The surface this antibody covers on its target, a DNA ligase from Caerostris darwini, is a greasy, aromatic patch with charges around it. Two helices supply most of it, and nearby loops complete the edges. The binder is an antibody Fv, a VH paired with a VL. Every structure and binding outcome here is a computed prediction, and only experiments could confirm any of them.

Target sequence: MYILALPNVFSGVKLYIPPSLDKYDELRRYFIAYDGDLLKEHEISEASHIISPGDQSNPSIPKGSKKITIDWLWDSIKLQKQLPTKMYKPD

Starting design, VH then VL: VH: EVQLQQSGAELVKPGASVKLSCTSSGFSITQYTLQWVKQRPEEGLEWIGRIIPLLGSIKYDPKFQGKATITVDTSSNTAYLQLNSLTSEDTALYYCTRDDNYDGVENDYWGQGTLVTVSA VL: DIQMTQSPASLSASVGETVTITCRASGNVRILLSWFQQKQGKSPQLLVYSVSNLYDGVPSRFSGSGSGTQYSLKINSLQPEDFGTYYCQHDGFFSSTFGGGTKLEIK

Co-folded model of the target and the binder:
């Protein structure tokens, strides 16, 4: 007997995923399935995390948001654990 | 009590197919990644592929595309590896293993392996 | 896909010595690097996960380190039970690769 539970890997994570990213459809589905809060572009002021590289000129981006590479999302999905962002900071 | 119990040894002829099983206890396979690994006699470990049942995501090493098919039956908590068009190169020990979803621990539990012998 | 080059392929050392096994990846593998020990006739056993985290029950004489494309497993003060074959693994969402292995022989 197994217990069906949704993973909460991205609980507390609010981010916008640009539709232009490679494998966007898969990534957005997995992010939502793992309890991520997918923002619309106009909601970026609520972001806890920002995918980089990308257009970082938006003045609405919160100063306290964590900038991460796309690999942070994929690796966290793979490991089914919200990883520390330390190794995923953009160059 | 985490265990991965694999099906018994197989002696099969070239050209045949075989379906190996890996039944898990102590956890639900719907919450984990299940992987298959090949090891030919006196050789190293080769990754075959993995399935993430919750996401419906299956990936294979390119060398096993068309050779291997990974499936799951969540109601029996069992993963399967089917190997097609067997040749002597498929004679090997086949392991199943899982990722633990705690602290990113990968392949922490392994099955005992299933020996497949392909002989004319 | 990522290629993993493990060195040395074989190693002979005495009890009490310190040895280091190295894996080089063809691309950045970040935190996705683990080390395994396989004793003759047994399934592989996890030693180190996420580069440097010692798996529960593994003796503290084992340690992992590295970043980017170069990673190492260090074994201090070798014991007779450390005989076997060691593998590194990169295990990502899209693909996974084992190193070629290091056979450790102890006299």
């Amino acid at each position: 007997m197994y217990i069906l539970a949704l993973p909460n890997v991205f609980s507390g994570v609010k981010l916008y995923i640009p539709p232009s990213l490679d494998k966007y459809d898969e990534l957005r589905r997995y992010f939502i399935a793992y309890d991520g809060d997918l923002l619309k572009e106009h909601e970026i002021s609520e972001a806890s995390h920002i995918i980089s590289p990308g257009d970082q000129s938006n003045p609405s981006i919160p100063k306290g948001s964590k900038k991460i590479t796309i690999d942070w999302l994929w690796d966290s999905i793979k490991l089914q654990k919200q990883l520390p962002t330390k190794m995923y900071k953009p160059d | 009590e985490v265990q991965l119990q694999q099906s018994g040894a197989e002696l099969v002829k070239p050209g045949a197919s075989v379906k190996l099983s890996c039944t898990s206890s102590g956890f639900s396979i719907t919450q984990y990644t299940l992987q298959w690994v090949k090891q030919r006699p006196e050789e190293g470990l080769e990754w075959i592929g993995r399935i993430i049942p919750l996401l419906g995501s299956i990936k294979y090493d390119p060398k096993f595309q068309g050779k291997a098919t990974i499936t799951v039956d969540t109601s029996s908590n069992t993963a399967y590896l089917q190997l097609n068009s067997l040749t002597s190169e498929d004679t090997a020990l086949y392991y199943c293993t899982r990722d633990d979803n705690y602290d990113g621990v990968e392949n922490d539990y392994w099955g005992q392996g299933t020996l497949v012998t392909v002989s004319a | 896909d990522i290629q993993m080059t493990q060195s040395p392929a074989s190693l002979s050392a005495s009890v009490g010595e310190t040895v280091t096994i190295t894996c080089r990846a063809s691309g950045n593998v970040r935190i996705l690097l683990s080390w395994f020990q396989q004793k003759q006739g047994k399934s592989p056993q996890l030693l180190v996960y996420s580069v440097s985290n010692l798996y529960d029950g593994v003796p503290s004489r084992f340690s992992g380190s590295g970043s980017g494309t170069q990673y190492s497993l260090k074994i201090n003060s070798l014991q007779p039970e450390d005989f076997g074959t060691y593998y590194c693994q990169h295990d990502g969402f899209f693909s996974s690769t084992f190193g070629g292995g290091t056979k450790l022989e102890i006299k």

Residues are numbered sequentially along each chain as shown. On the target, Y30, Y34, W74, I77 and L79 form the greasy patch, E26, D71 and D75 bring negative charge, and K23 and K78 bring positive charge. In the starting design, VH L55 rests on target Y30 and Y34, while VL F93 and F94 cover the area around W74. VL R30 pairs with D71 and D75, and three binder acids, VH D99, VH E106 and VL D91, all pair with K78. This is the first working design. Each mutant below is built on the working design of the moment and replaces it only if it is predicted to bind better.

Take the first light-chain loop, where VL R30 forms salt bridges with target D71 and D75 and also rests on Y88. In the third loop, VL D91 forms a salt bridge with K78. Does the variant with VL R to K at position 30 and VL D to Y at position 91 represent an improvement in binding to the target?

Result: No, a large predicted regression. The model finds no dependable placement for this mutant, so there are no new contacts to read. Lysine keeps the positive charge at 30, but tyrosine cannot replace the negative charge facing K78, which may be part of the trouble. The working design stays.

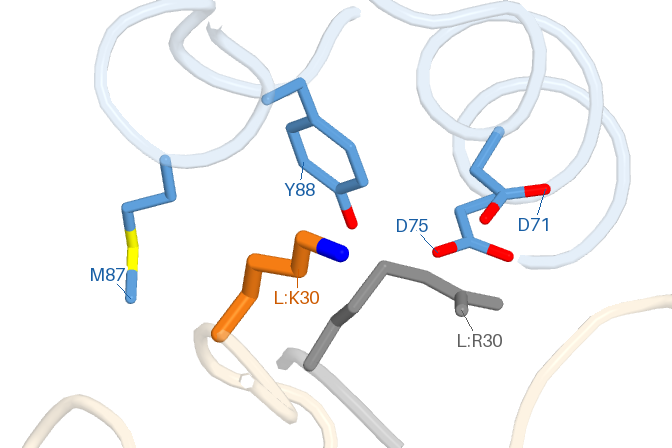
VL R to K at position 30, with the old side chain gray, the new one orange and target residues D71, D75, M87 and Y88 in blue. Throughout, dashed lines are the polar contacts of just the one model drawn; the text goes by what most predictions agree on, which may be fewer bonds.

Next, VL L32 sits against target D75 and L79, and VH D103, in the third heavy-chain loop, only grazes K81. How is binding affected by VL L to A at position 32 together with VH D to T at position 103?

Result: Negatively, and strongly so in the prediction. Again no trustworthy docked arrangement emerges. Alanine is much smaller than leucine, so a loss of greasy contact at position 32 is a reasonable suspicion, though the paired substitution prevents a firm verdict. The working design is unchanged.

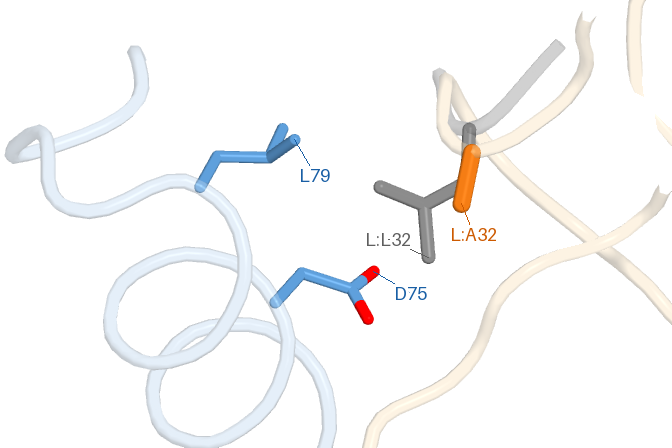
VL L to A at position 32, near target residues D75 and L79.

Now two heavy-chain positions. VH S28 touches target Y2 at the edge of the interface, and VH D99 forms a salt bridge with K78. Is binding better after S to K at position 28 and D to E at position 99, or not?

Result: Not. It's predicted to be worse. E99 keeps the salt bridge with K78, while K28 makes only fleeting contact with Y2 and L4. The weaker contact at the edge may contribute, but the contacts do not show which substitution matters more. Neither is carried forward.

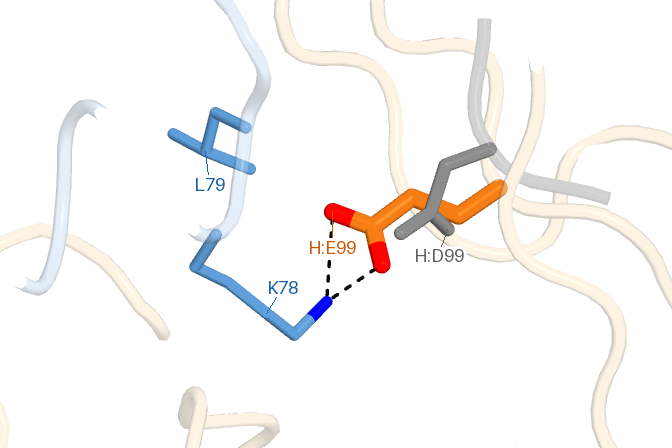
VH D to E at position 99, beside target residues K78 and L79.

Return to VL R30, with its salt bridges to target D71 and D75, and add VH N101, which leans on Q80. Explain what VL R to H at position 30 plus VH N to S at position 101 does to the binding of the binder.

Result: It impairs binding, by a large predicted margin. The model cannot settle on a pose. Histidine is smaller than arginine and usually carries little positive charge at neutral pH, so it is probably a poor partner for two acids. The working design stays in place.

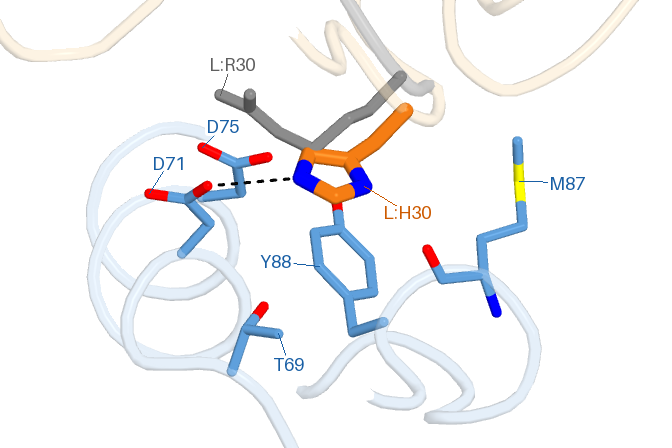
VL R to H at position 30, with target residues T69, D71, D75, M87 and Y88.

The second heavy-chain loop lies over the tyrosines. VH L55 packs against target Y30 and Y34, and VH I52 lightly brushes Y34. Quick sanity check on L to N at position 55 with I to Q at position 52: gain, loss, or wash?

Result: Loss, in the model's estimate. Both new residues form hydrogen bonds with Y30, yet N55 no longer packs against Y34. Elsewhere, VH Q31 gains contact with L4 and VL F93 with E26, while VH L54 lets go of P7. Polar side chains probably suit this greasy spot less well, even with hydrogen bonds in return. Both substitutions are dropped.

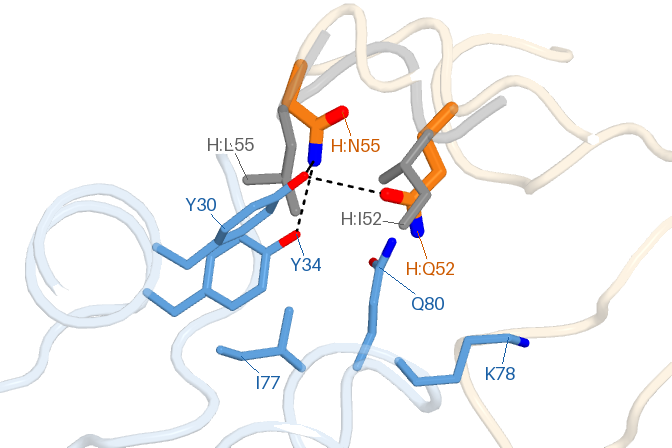
VH L to N at position 55 and I to Q at position 52, near target residues Y30, Y34, I77, K78 and Q80.

What if position 55 has no side chain to offer? VH L55 still covers target Y30 and Y34, and VH S28 still touches Y2. Does the variant with VH L to G at position 55 and S to M at position 28 represent an improvement in binding to the target?

Result: No, a predicted regression. M28 keeps the contact with Y2, but G55 has no steady contact with the target. VL F93 picks up E26, which does not make up the difference. Losing the greasy side chain over the tyrosines is the likeliest reason, though the two substitutions are not separated. The working design remains.

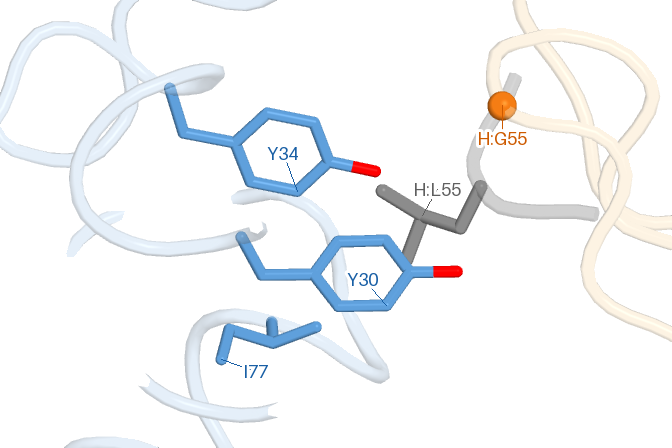
VH L to G at position 55, facing target residues Y30, Y34 and I77.

In the light chain, VL F93 is surrounded by target Y30, W74, I77 and K78, and VL I31 only skims L79, L83, M87 and Y88. How is binding affected by VL F to W at position 93 with I to L at position 31?

Result: Negatively, according to the prediction. W93 keeps all four of those contacts and adds a hydrogen bond to E26, and L31 settles on M87. Meanwhile VH L54 loses P7 and VH E106 loses L79. These contacts do not clearly explain the decline, so it is safest to leave it open. The working design is kept.

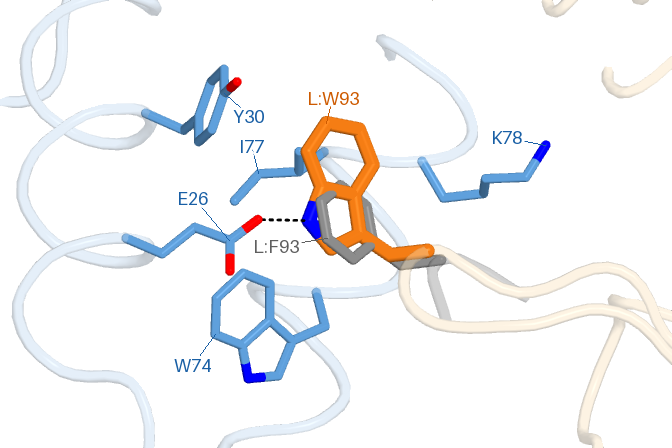
VL F to W at position 93, among target residues E26, Y30, W74, I77 and K78.

VL G92 sits next to that phenylalanine and comes only lightly near target K78. VH S28 touches Y2 as before. Is binding better after VL G to L at position 92 and VH S to T at position 28, or not?

Result: Not. It's much worse by prediction, with no believable pose. Leucine puts a bulky, nonpolar side chain where glycine has none, close to a charged lysine, and that may fit badly. The partner substitution leaves some doubt. Nothing is carried forward.

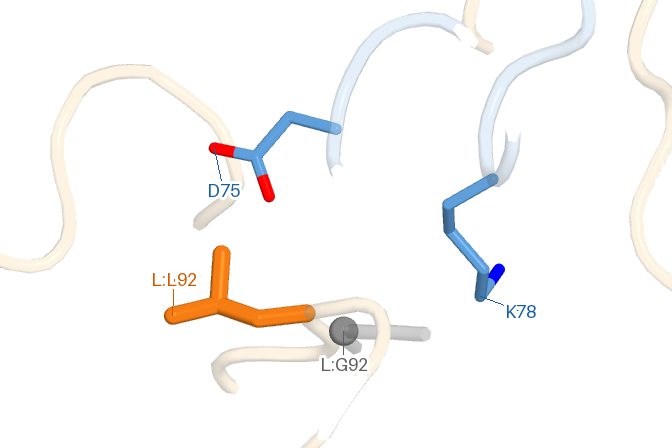
VL G to L at position 92, near target residues D75 and K78.

VH E106 forms a salt bridge with target K78 and packs against L79. Its neighbor VH V105 has no steady contact with the target. Explain what E to T at position 106 and V to S at position 105 do to the binding of the binder.

Result: They enhance binding, the model predicts. T106 only grazes L79, S105 still touches nothing steadily, and VH Q31 now packs against L4. Giving up a salt bridge looks costly, but VH D99 and VL D91 also face K78, so a third acid may be surplus. Both substitutions are kept, and this mutant becomes the working design.

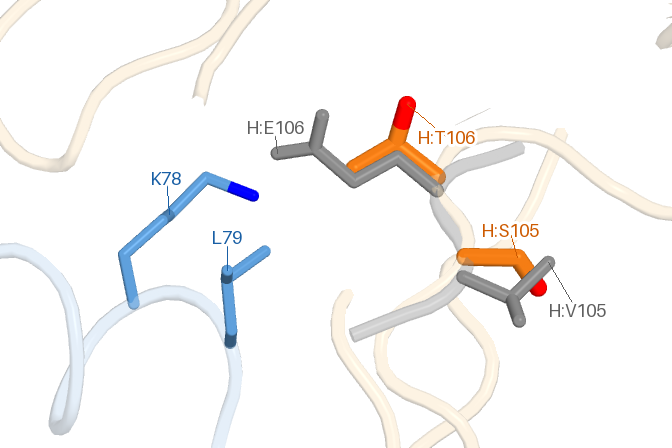
VH E to T at position 106 and V to S at position 105, by target residues K78 and L79.

From this new working design, look again at VL R30, still paired with target D71 and D75, and VL G92, still close to K78. Quick sanity check on VL R to S at position 30 and G to E at position 92: gain, loss, or wash?

Result: Loss, and a large one in the prediction, with no pose the model can stand behind. Serine is short and uncharged, so it cannot replace arginine's salt bridges, a likely reason for at least part of the drop. The working design holds.

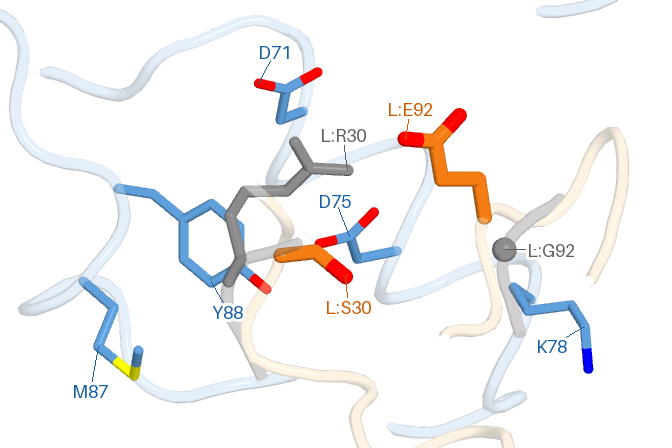
VL R to S at position 30 and G to E at position 92, laid onto the earlier design's pose, with target residues D71, D75, K78, M87 and Y88.

Back to the tyrosines. VH L55 packs on target Y30 and Y34, and VH S57, a little further along the loop, just brushes Y30. Does the variant with L to F at position 55 and S to D at position 57 represent an improvement in binding to the target?

Result: Yes, a predicted improvement. F55 packs against R29, Y30, A33 and Y34, and its backbone hydrogen-bonds to R29. D57 hydrogen-bonds to Y30, although it sits near the like-charged E26. VH I52 gains Y30 and VL D91 now packs on K78, while VH L54 loses P7. A broad aromatic ring plausibly suits this greasy patch, but the pair shares the credit. Both substitutions join the working design.

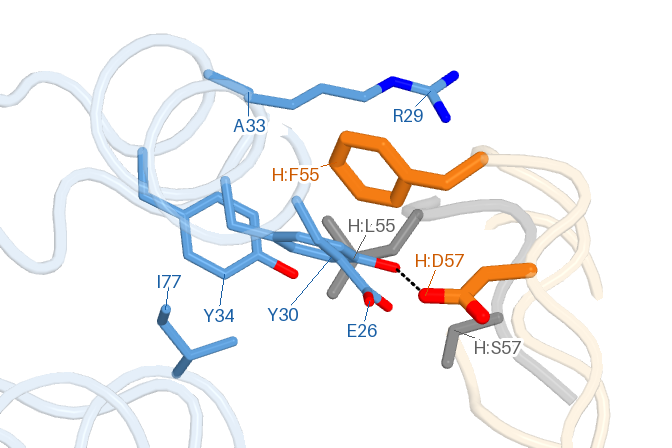
VH L to F at position 55 and S to D at position 57, with target residues E26, R29, Y30, A33, Y34 and I77.

Two light-chain aromatics come next. VL F93 now touches target E26, Y30, W74, I77 and K78, and VL F94 packs against K23 and W74. How is binding affected by F to L at position 93 and F to V at position 94?

Result: Negatively, with a large predicted drop. L93 keeps W74, I77 and K78 but loses E26 and Y30, and V94 has no steady contact at all. Smaller, non-aromatic side chains probably cover too little of this surface. The working design keeps both phenylalanines.

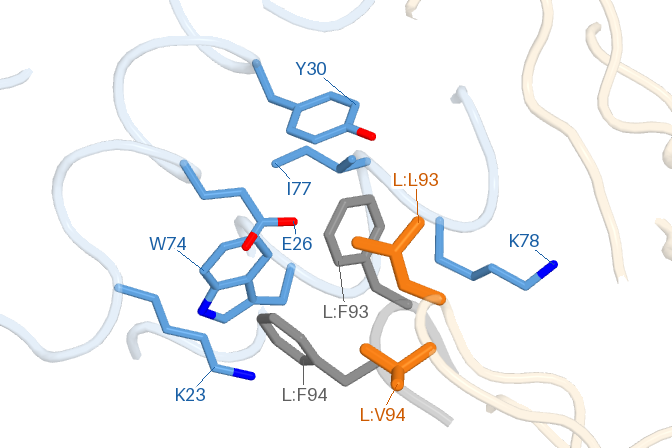
VL F to L at position 93 and F to V at position 94, around target residues K23, E26, Y30, W74, I77 and K78.

At the loop edge of the target, VH Q31 packs against L4 and VH L54 against L6. Is binding better after Q to S at position 31 and L to R at position 54, or not?

Result: Not better; the prediction is about unchanged. The side chains of S31 and R54 both hydrogen-bond to the backbone of L4, the earlier packing survives, and VH Y32 also reaches L4. The added polar contacts apparently bring no net benefit. The working design stays as it is.

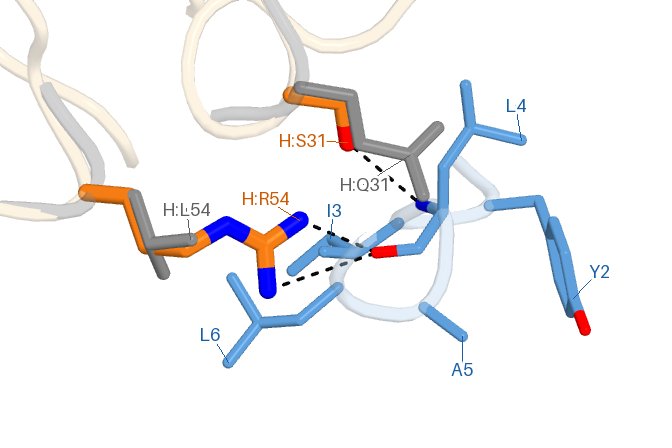
VH Q to S at position 31 and L to R at position 54, near target residues Y2, I3, L4, A5 and L6.

VH D100 has no steady contact with the target, and VL G92 lies only loosely by K78. Explain what VH D to G at position 100 and VL G to D at position 92 do to the binding of the binder.

Result: They leave binding about unchanged, as computed. G100 skims Q80, D92 still only skims K78, and VL F93 loses its contact with K78. With no strong new contact at either position, little change is unsurprising. Neither substitution is carried forward.

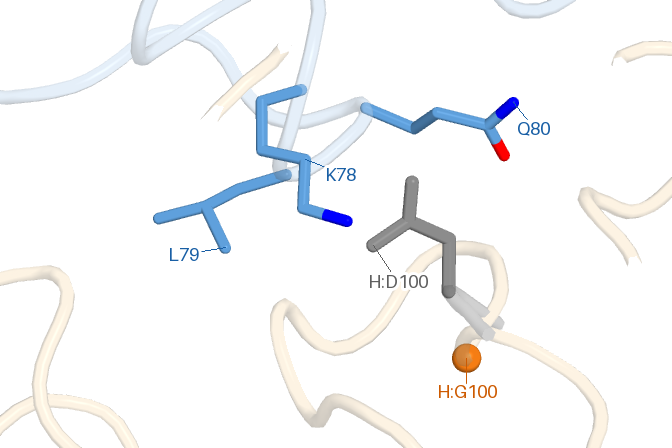
VH D to G at position 100, near target residues K78, L79 and Q80.

Finally, VL R30 holds its salt bridges to target D71 and D75, and VL I31 now packs against L79 and L83. Quick sanity check on R to M at position 30 and I to L at position 31: gain, loss, or wash?

Result: Loss, predicted to be large. M30 touches M87 and Y88 but has no contact with either acid. L31 shifts to M87, and VL F93 loses K78. Methionine has length but no charge, so the missing salt bridges are a probable cause, with some doubt left by the change at 31. The working design stands.

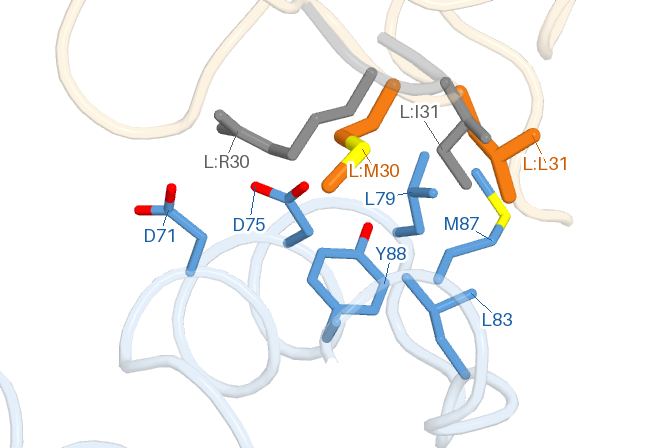
VL R to M at position 30 and I to L at position 31, with target residues D71, D75, L79, L83, M87 and Y88.

The best design overall is therefore the one carrying VH L55F, S57D, V105S and E106T. It is predicted to bind far better than the starting design.

Final design, VH then VL: VH: EVQLQQSGAELVKPGASVKLSCTSSGFSITQYTLQWVKQRPEEGLEWIGRIIPLFGDIKYDPKFQGKATITVDTSSNTAYLQLNSLTSEDTALYYCTRDDNYDGSTNDYWGQGTLVTVSA VL: DIQMTQSPASLSASVGETVTITCRASGNVRILLSWFQQKQGKSPQLLVYSVSNLYDGVPSRFSGSGSGTQYSLKINSLQPEDFGTYYCQHDGFFSSTFGGGTKLEIK

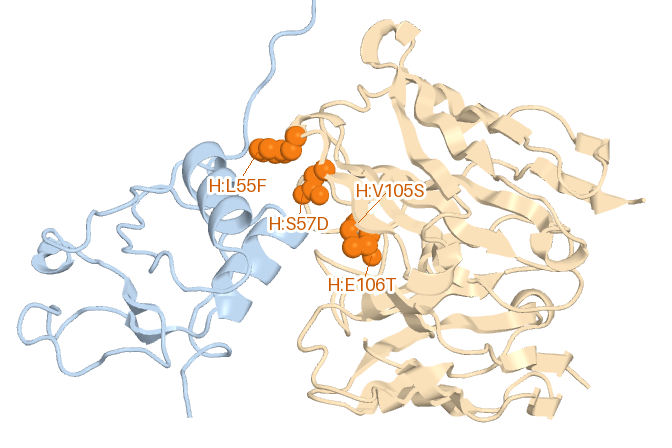
The whole final complex, target pale blue and binder pale orange, with the side chains that differ from the start as orange spheres.

So what does this target want from a binder? Over Y30 and Y34, the predictions favor a large aromatic side chain at VH 55. Asparagine and glycine there both accompany losses, and phenylalanine accompanies a gain, though always with a partner substitution. Around W74, they favor keeping phenylalanine at VL 93 and 94. Even tryptophan at 93 comes with a decline, also in a pair.

Facing D71 and D75, they favor arginine at VL 30. Lysine, histidine, serine and methionine all come with large losses, so positive charge alone may not be enough, but none is tested by itself. Beside it, leucine at VL 32 looks worth keeping, on the evidence of one paired mutant, and isoleucine at VL 31 has no better replacement here.

For K78, acids at VH 99 and VL 91 appear sufficient, and the third at VH 106 looks dispensable. At VH 57, aspartate is part of a predicted gain, yet it lies near E26, where VH K59 supplies a better-matched charge through a salt bridge. VL 92 is best approached with care: leucine and glutamate appear in poor mutants, while aspartate appears in a neutral one. VH 31, 54 and 100 seem more tolerant. Above all, the predictions advise against trading aromatic cover or the arginine's salt bridges for small or uncharged side chains.